The target was a helix-turn-helix protein from Listeria, or possibly one domain of it, with the sequence: MAQRQGFTIITNRVIDDEQLKGADKLVFMAICRYAHNKTRKCHPSRETLMKKAGVSKKPFQTSLTTLEARGYICIERRTSNGLKLSNEYTVMG

The starting binder was a nanobody (VHH) of 114 residues: QVQLQESGGGLVQAGGSLRLSCAASGSTISNAYAGWYRQAPGKQREFVAISSPDLSAYAGSVKGRFTISRDNAKNTVYLQMNSLEPEDTAVYYCNVYLNYQEYWGQGTQVTVSA

The predicted pose of the binder on its target:
Amino acid sequence: MAQRQGFTIITNRVIDDEQLKGADKLVFMAICRYAHNKTRKCHPSRETLMKKAGVSKKPFQTSLTTLEARGYICIERRTSNGLKLSNEYTVMG
Amino acid sequence: QVQLQESGGGLVQAGGSLRLSCAASGSTISNAYAGWYRQAPGKQREFVAISSPDLSAYAGSVKGRFTISRDNAKNTVYLQMNSLEPEDTAVYYCNVYLNYQEYWGQGTQVTVSA
């Protein structure tokens, strides 16, 4: 089976934001990697995002907070039958 | 091709409210990302609020006080600004992100007096 090489589009807004730290941009990139092309939504686990971004737990959480506060993502906490599910992330532009 | 016209700015006392409007022409913006940025004299332009078709996000300094909304029938985006503070004084710019193209309005001045 031939495999296709994929790609991820990152807008210049996040790249050009010099107030973001490197970890913030890596976490954003990881979220974009899983975002649906049309809805811009995804729900990868925190572990998945941390591994893809190459960051540990504390920097990862700090970066999520920063990205949300600066309007790059929306985060929706999810549950089903009282059980916590992975977050849903929406890329905002 | 997208043209944006802001309105609704003005002078208001601290604690007051204003509603900014951003009317778009040239293309329908109902499926775009639309938002507001502001720039005070001598400062960098900063994020205020952004709306996708179904979600909104806010800068921490305005969360709880400002609300972004849309009227798709009028092709218009609004920013309701409540509990205004002198630090909110700035030129407010409408921003639309559509089909990987970014569009800006001319800006509207908001001045909040102590």

Residues are numbered sequentially along each chain, without an antibody numbering scheme. All structures and binding effects were computed rather than measured, and may be mistaken.

The site spanned loops, strands and helices of the target. The binder's CDR3 lay against the target's N-terminal region, with Tyr97 on Thr11 and Arg13 and Tyr100 on Ile9, while framework Tyr37 hydrogen-bonded to the same arginine. Around the target's C-terminus, Met92 was met by the binder's Tyr33 (CDR1), Ile50 and Leu55 (both CDR2), with Tyr33 also reaching Gly93 and Leu55 reaching Thr90. Framework Phe47 rested on target Arg70 and Gly71. At each step, a script made substitutions in the incumbent, the best design up to that point.

The first step, p.Tyr58Glu in CDR2, gave a probably looser binder than the incumbent. Tyr58 had made no steady contact with the target, yet the glutamate variant could not be docked reliably. The contacts did not explain the loss.

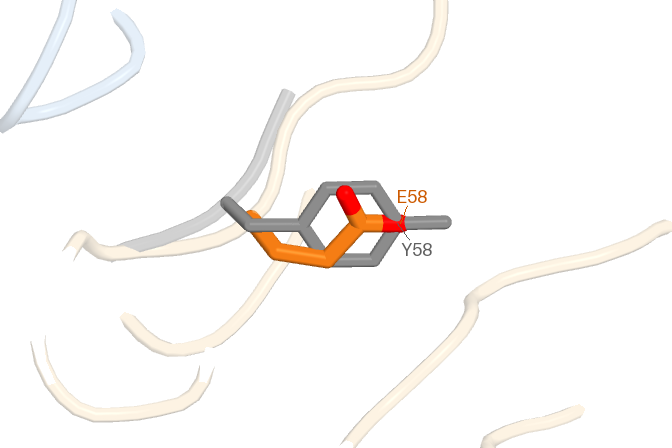
Close-up of p.Tyr58Glu laid onto the earlier design's pose, with the old side chain gray and the new one orange; target residues, blue in close-ups, are too distant to be drawn here. In every panel, a dashed line is a polar contact in that particular model; the text follows the consensus of the predictions, so the two can differ.

The p.Ser30Gly/p.Ser56Pro/p.Tyr100Leu variant was predicted to bind less strongly than the incumbent. Ser30 had had no stable partner, Ser56 had grazed target Cys74, and Tyr100 had rested on target Ile9. No dependable pose emerged. Glycine and proline both alter backbone freedom, but their effects could not be separated from the loss of the aromatic ring.

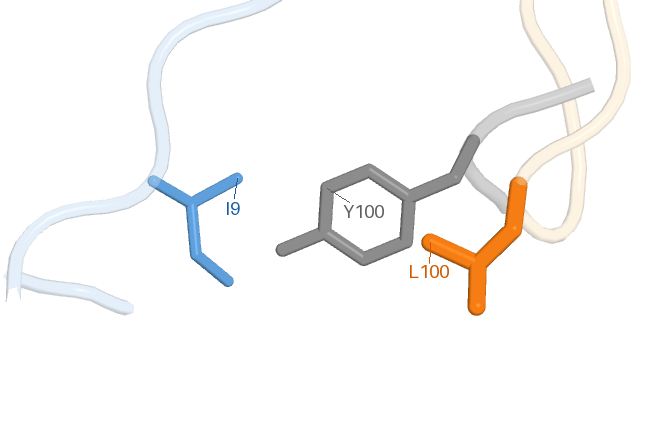
Close-up of p.Tyr100Leu laid onto the earlier design's pose, with target Ile9.

Compared with the incumbent, the binder carrying p.Ser51Phe showed a computed loss of affinity. The serine had made no lasting target contact, and the variant's placement was uncertain. A bulky ring may have disturbed CDR2 itself, although the contacts offered no explanation.

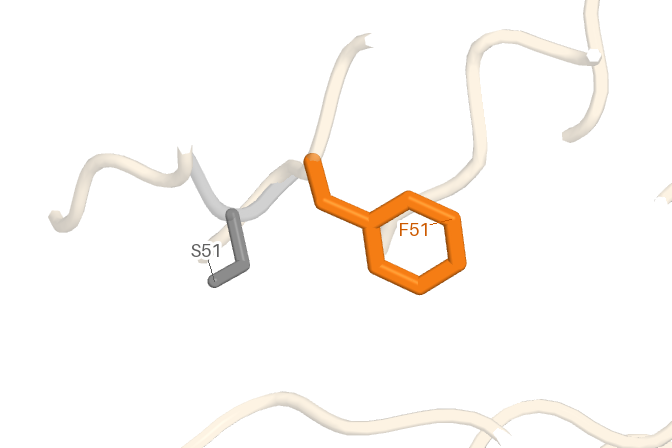
Close-up of p.Ser51Phe, with no target residue near enough to be drawn.

The complex bearing p.Ser52Thr/p.Asp54Gly/p.Ala57Leu was likely looser than that of the incumbent. These CDR2 residues had only brushed the target, at Met92, Lys41 and Cys74 respectively. The variant had no trustworthy pose, and no single substitution could be blamed.

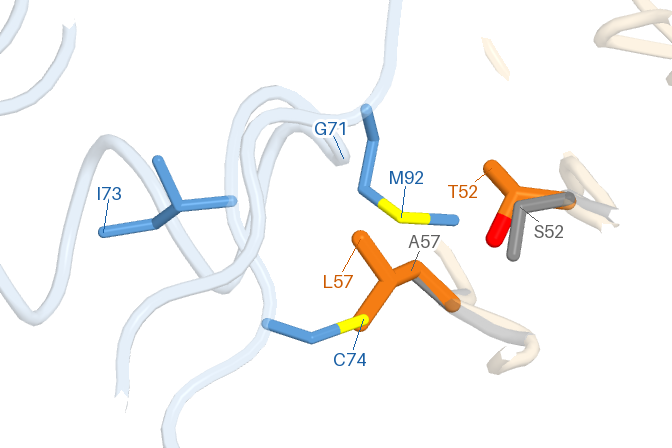
Close-up of p.Ser52Thr and p.Ala57Leu laid onto the earlier design's pose, with target Gly71, Ile73, Cys74 and Met92.

The p.Leu55Lys variant was built next, and was modelled as by far the stronger binder. Leucine had lain against target Thr90 and Met92. Lysine retained Met92 and formed a salt bridge with target Glu76, despite approaching the like-charged Lys41. In this complex the binder's Asp54 also paired with that target lysine. Complementary charges plausibly helped to seat CDR2 against these strands, and the variant became the incumbent.

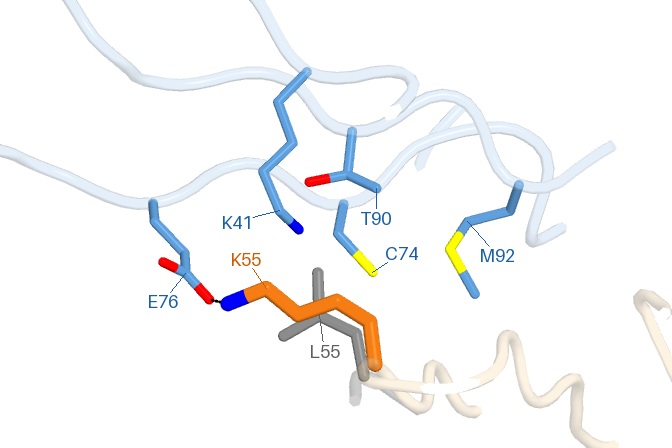
Close-up of p.Leu55Lys with target Lys41, Cys74, Glu76, Thr90 and Met92.

With p.Tyr100Phe, binding was probably indistinguishable from that of the incumbent. Tyrosine had leaned on target Ile9, whereas phenylalanine found no steady partner. Neither the hydroxyl nor that contact seemed to contribute much in this background, and the substitution was not kept.

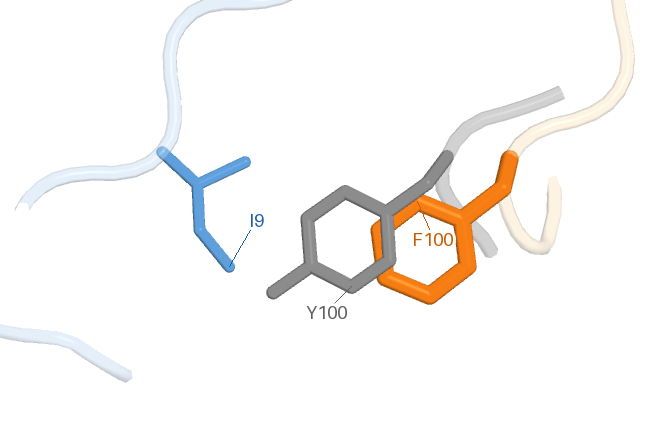
Close-up of p.Tyr100Phe with target Ile9.

The p.Ile50Leu variant was expected to bind less strongly than the incumbent. Isoleucine had contacted both Gly71 and Met92 of the target, while leucine retained only Met92. Since the two are isomers, shape probably mattered here, with the β-branched side chain fitting better.

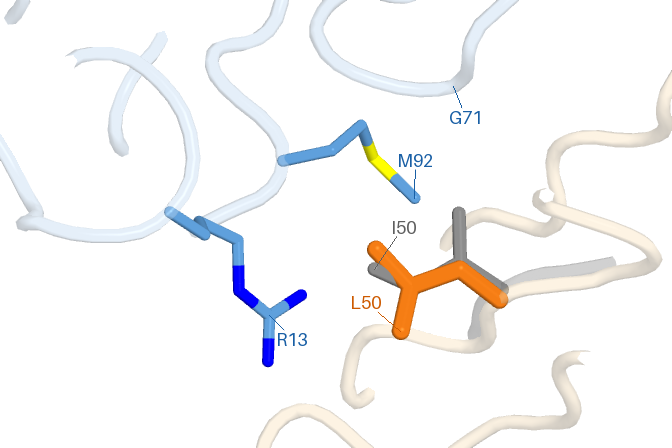
Close-up of p.Ile50Leu with target Arg13, Gly71 and Met92.

Relative to the incumbent, p.Ser52Asn/p.Asp54Arg/p.Lys55Leu brought a large loss of predicted affinity. Ser52 had sat against target Met92, and Asp54 and Lys55 had formed salt bridges with target Lys41 and Glu76. With both charge pairs removed, no reliable pose was found, though each substitution's share was unknown.

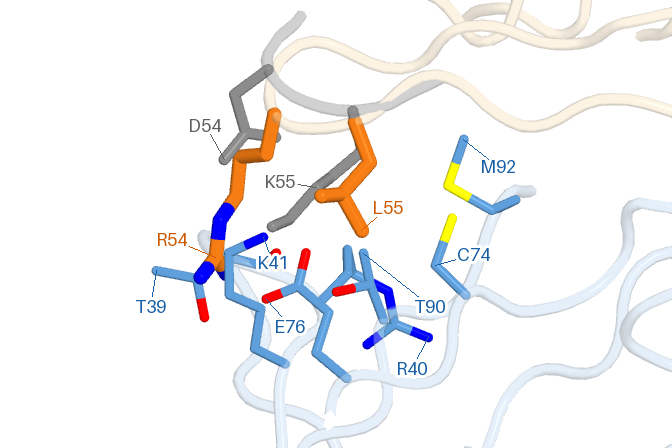
Close-up of p.Asp54Arg and p.Lys55Leu laid onto the earlier design's pose, with target residues including Lys41, Glu76 and Met92.

The complex bearing p.Asp54Arg alone was likely much looser than that of the incumbent. The salt bridge partner of target Lys41 had become a large cation, and the binder could no longer be placed with confidence. Lost attraction and new repulsion were a reasonable explanation, and this reversal could by itself have accounted for the preceding result.

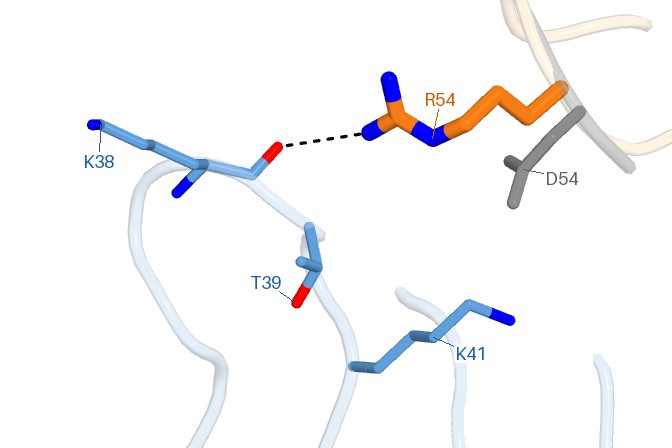
Close-up of p.Asp54Arg with target Lys38, Thr39 and Lys41.

The p.Ile50Trp/p.Ser52Ile/p.Ser56Met variant, built from the same incumbent, was computed to be much the weaker binder. Ile50, Ser52 and, marginally, Ser56 had all bordered target Met92. Each was enlarged, and the resulting pose was unreliable. Crowding around the methionine was a possible cause.

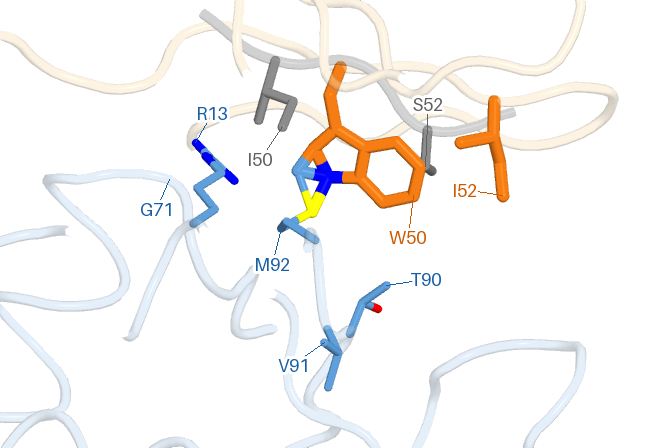
Close-up of p.Ile50Trp and p.Ser52Ile with target Arg13, Gly71, Thr90, Val91 and Met92.

The substitution p.Ala59Met probably left binding unchanged. Both side chains merely skimmed target Ala69, so the added length apparently found nothing to grip at this edge of the site. The incumbent stood.

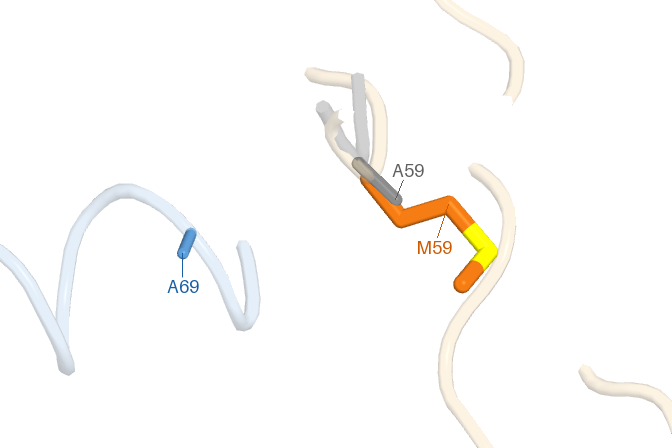
Close-up of p.Ala59Met with target Ala69.

The p.Tyr33Phe/p.Tyr97Asn/p.Tyr100Phe variant was predicted to bind more strongly than the incumbent. Phe33 gave up the tyrosine's hydrogen bond to the backbone of target Val91, but kept Met92 and Gly93 and added Arg40. Asn97 touched target Gly93, where Tyr97 had touched Thr11. Phe100 spread from target Ile9 onto Thr11, Asn37 and Arg40. Elsewhere, the binder's Tyr37 settled against target Arg13, and Lys55 left target Met92. Because Phe100 alone had been neutral, the gain presumably required at least one of its companions; the smaller residue 97 may have made room for the ring. All three were carried forward.

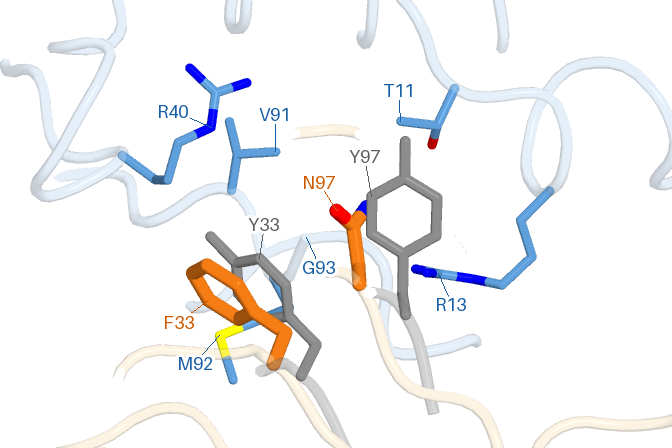
Close-up of p.Tyr33Phe and p.Tyr97Asn with target Thr11, Arg13, Arg40, Val91, Met92 and Gly93.

Against this new incumbent, the binder carrying p.Phe33Gln/p.Lys55Leu/p.Phe100Gln showed a modelled loss of affinity. Gln33 restored the hydrogen bond to the target's Val91 backbone but lost Arg40 and Gly93, and Gln100 retained only target Ile9 and Arg40. Leu55, like the lysine, lay on target Cys74 and Thr90, but met Glu76 without a salt bridge. A new contact between the binder's Trp104 and target Arg13 did not compensate. Flexible amides may have covered this surface less well than flat rings, although neither change was isolated.

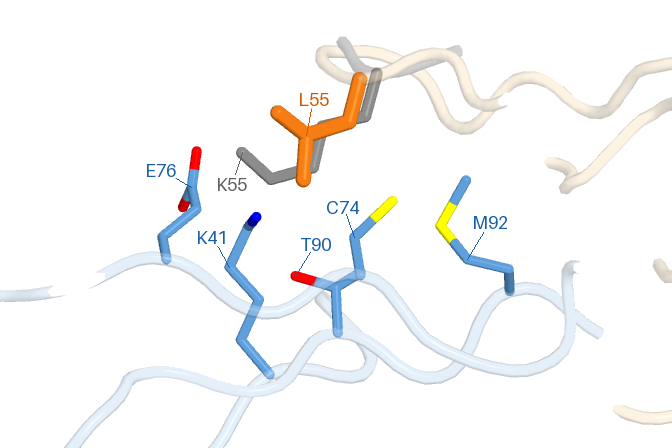
Close-up of p.Lys55Leu with target Lys41, Cys74, Glu76, Thr90 and Met92.

The complex bearing p.Asn95Leu, in CDR3, was likely tighter than that of the incumbent. Asparagine had scarcely reached target Arg13, whereas leucine fitted against it. The binder's Trp104 also closed on the arginine, and Glu102 gained hydrogen bonds to target Thr11 and the Arg13 backbone, while Ser52 drew away from target Met92. Arginine has a nonpolar stem beneath its charged tip, and leucine probably helped to enclose it. This variant became the incumbent.

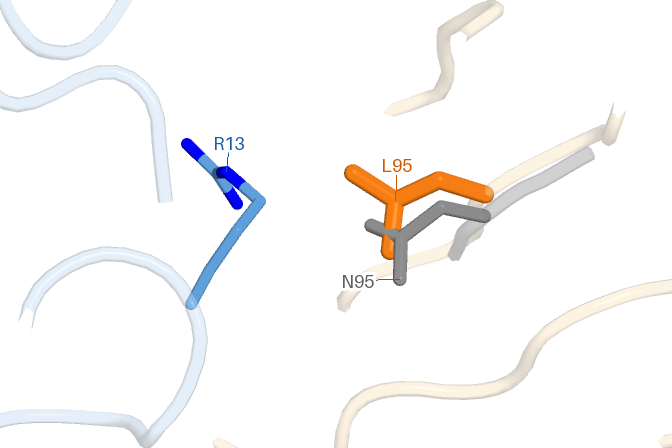
Close-up of p.Asn95Leu with target Arg13.

The p.Ser52Ile/p.Asp54Glu/p.Phe100Leu variant was predicted to be far weaker than its parent. Ile52 made fuller contact with target Met92, and Glu54 preserved the salt bridge to target Lys41. Leu100, however, held only target Ile9, losing Thr11 and Arg40, and the binder's Asn97 and Trp104 lost their hold on target Gly93 and Arg13. The contacts pointed toward the missing ring, but the CDR2 substitutions could also have contributed.

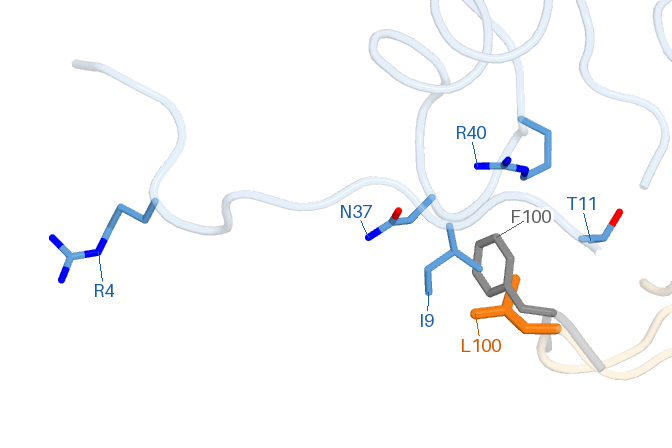
Close-up of p.Phe100Leu with target Arg4, Ile9, Thr11, Asn37 and Arg40.

With p.Ser52Asn/p.Lys55Gly/p.Glu102Asp, binding was probably much looser than in the incumbent. Gly55 abandoned target Cys74, Thr90 and Glu76, and only grazed Met92. Asp102 kept the salt bridge to target Arg13, but lost the Thr11 contacts and the hydrogen bond to the Arg13 backbone, perhaps for want of reach. New contacts from Asn52 to target Met92 and from Phe33 to target Val91 did not offset the losses. Either shortened side chain, or the asparagine, might have been responsible.

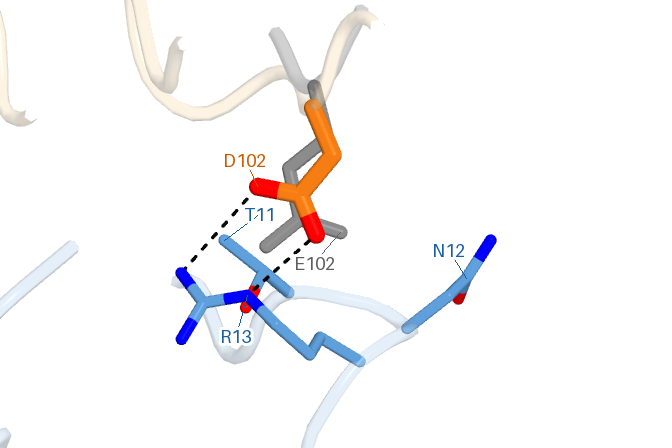
Close-up of p.Glu102Asp with target Thr11, Asn12 and Arg13.

The p.Lys55Leu variant was expected to bind about as strongly as the incumbent, and was not adopted. Leucine stayed against target Cys74 and Thr90, shedding both the salt bridge to Glu76 and the unfavorable approach to Lys41. The large earlier benefit of lysine thus appeared to depend on background: once CDR1 and CDR3 had been remodelled, nonpolar contact here may have sufficed.

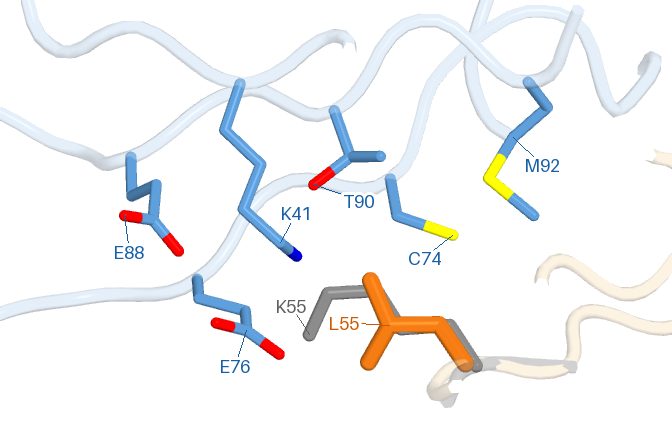
Close-up of p.Lys55Leu with target Lys41, Cys74, Glu76, Glu88, Thr90 and Met92.

The best design overall carried p.Tyr33Phe/p.Leu55Lys/p.Asn95Leu/p.Tyr97Asn/p.Tyr100Phe. It was predicted to bind far better than the starting nanobody, through a confidently modelled interface, and had the sequence: QVQLQESGGGLVQAGGSLRLSCAASGSTISNAFAGWYRQAPGKQREFVAISSPDKSAYAGSVKGRFTISRDNAKNTVYLQMNSLEPEDTAVYYCLVNLNFQEYWGQGTQVTVSA

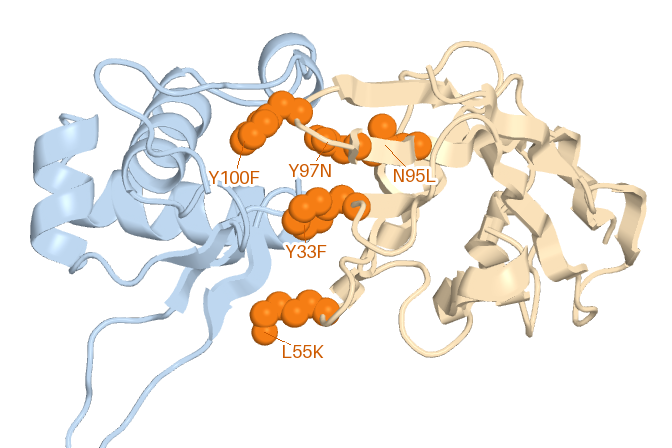
The whole final complex, with the target pale blue, the binder pale orange and the side chains that differ from the start as orange spheres.

Taken together, the predictions favored a binder that surrounded target Arg13, with nonpolar Leu95 beside Tyr37 and Trp104, and Glu102 supplying both a counter-charge and the reach to hydrogen-bond with target Thr11. They favored phenylalanine at binder positions 33 and 100, covering target Met92 and Gly93 and target Ile9 and Thr11 respectively, with Arg40 shared between them. These rings were accompanied by the compact Asn97, and the three were supported only as a group. In CDR2, the preferences were β-branched Ile50 on target Met92, an acid at 54 facing target Lys41, and a side chain at 55 able to lie on target Cys74 and Thr90. Lysine, pairing with target Glu76, helped greatly there at first, but leucine later served as well. Framework Phe47, never varied, remained on target Arg70 and Gly71.

The clearest substitutions to avoid, on these predictions, were arginine at binder position 54, leucine at 50, phenylalanine at 51 and glutamate at 58, the last two despite those positions lacking steady target contact. Added bulk around target Met92, loss of the rings at 33 or 100, glycine at 55 and aspartate at 102 were also disfavored, though only in combination with other changes.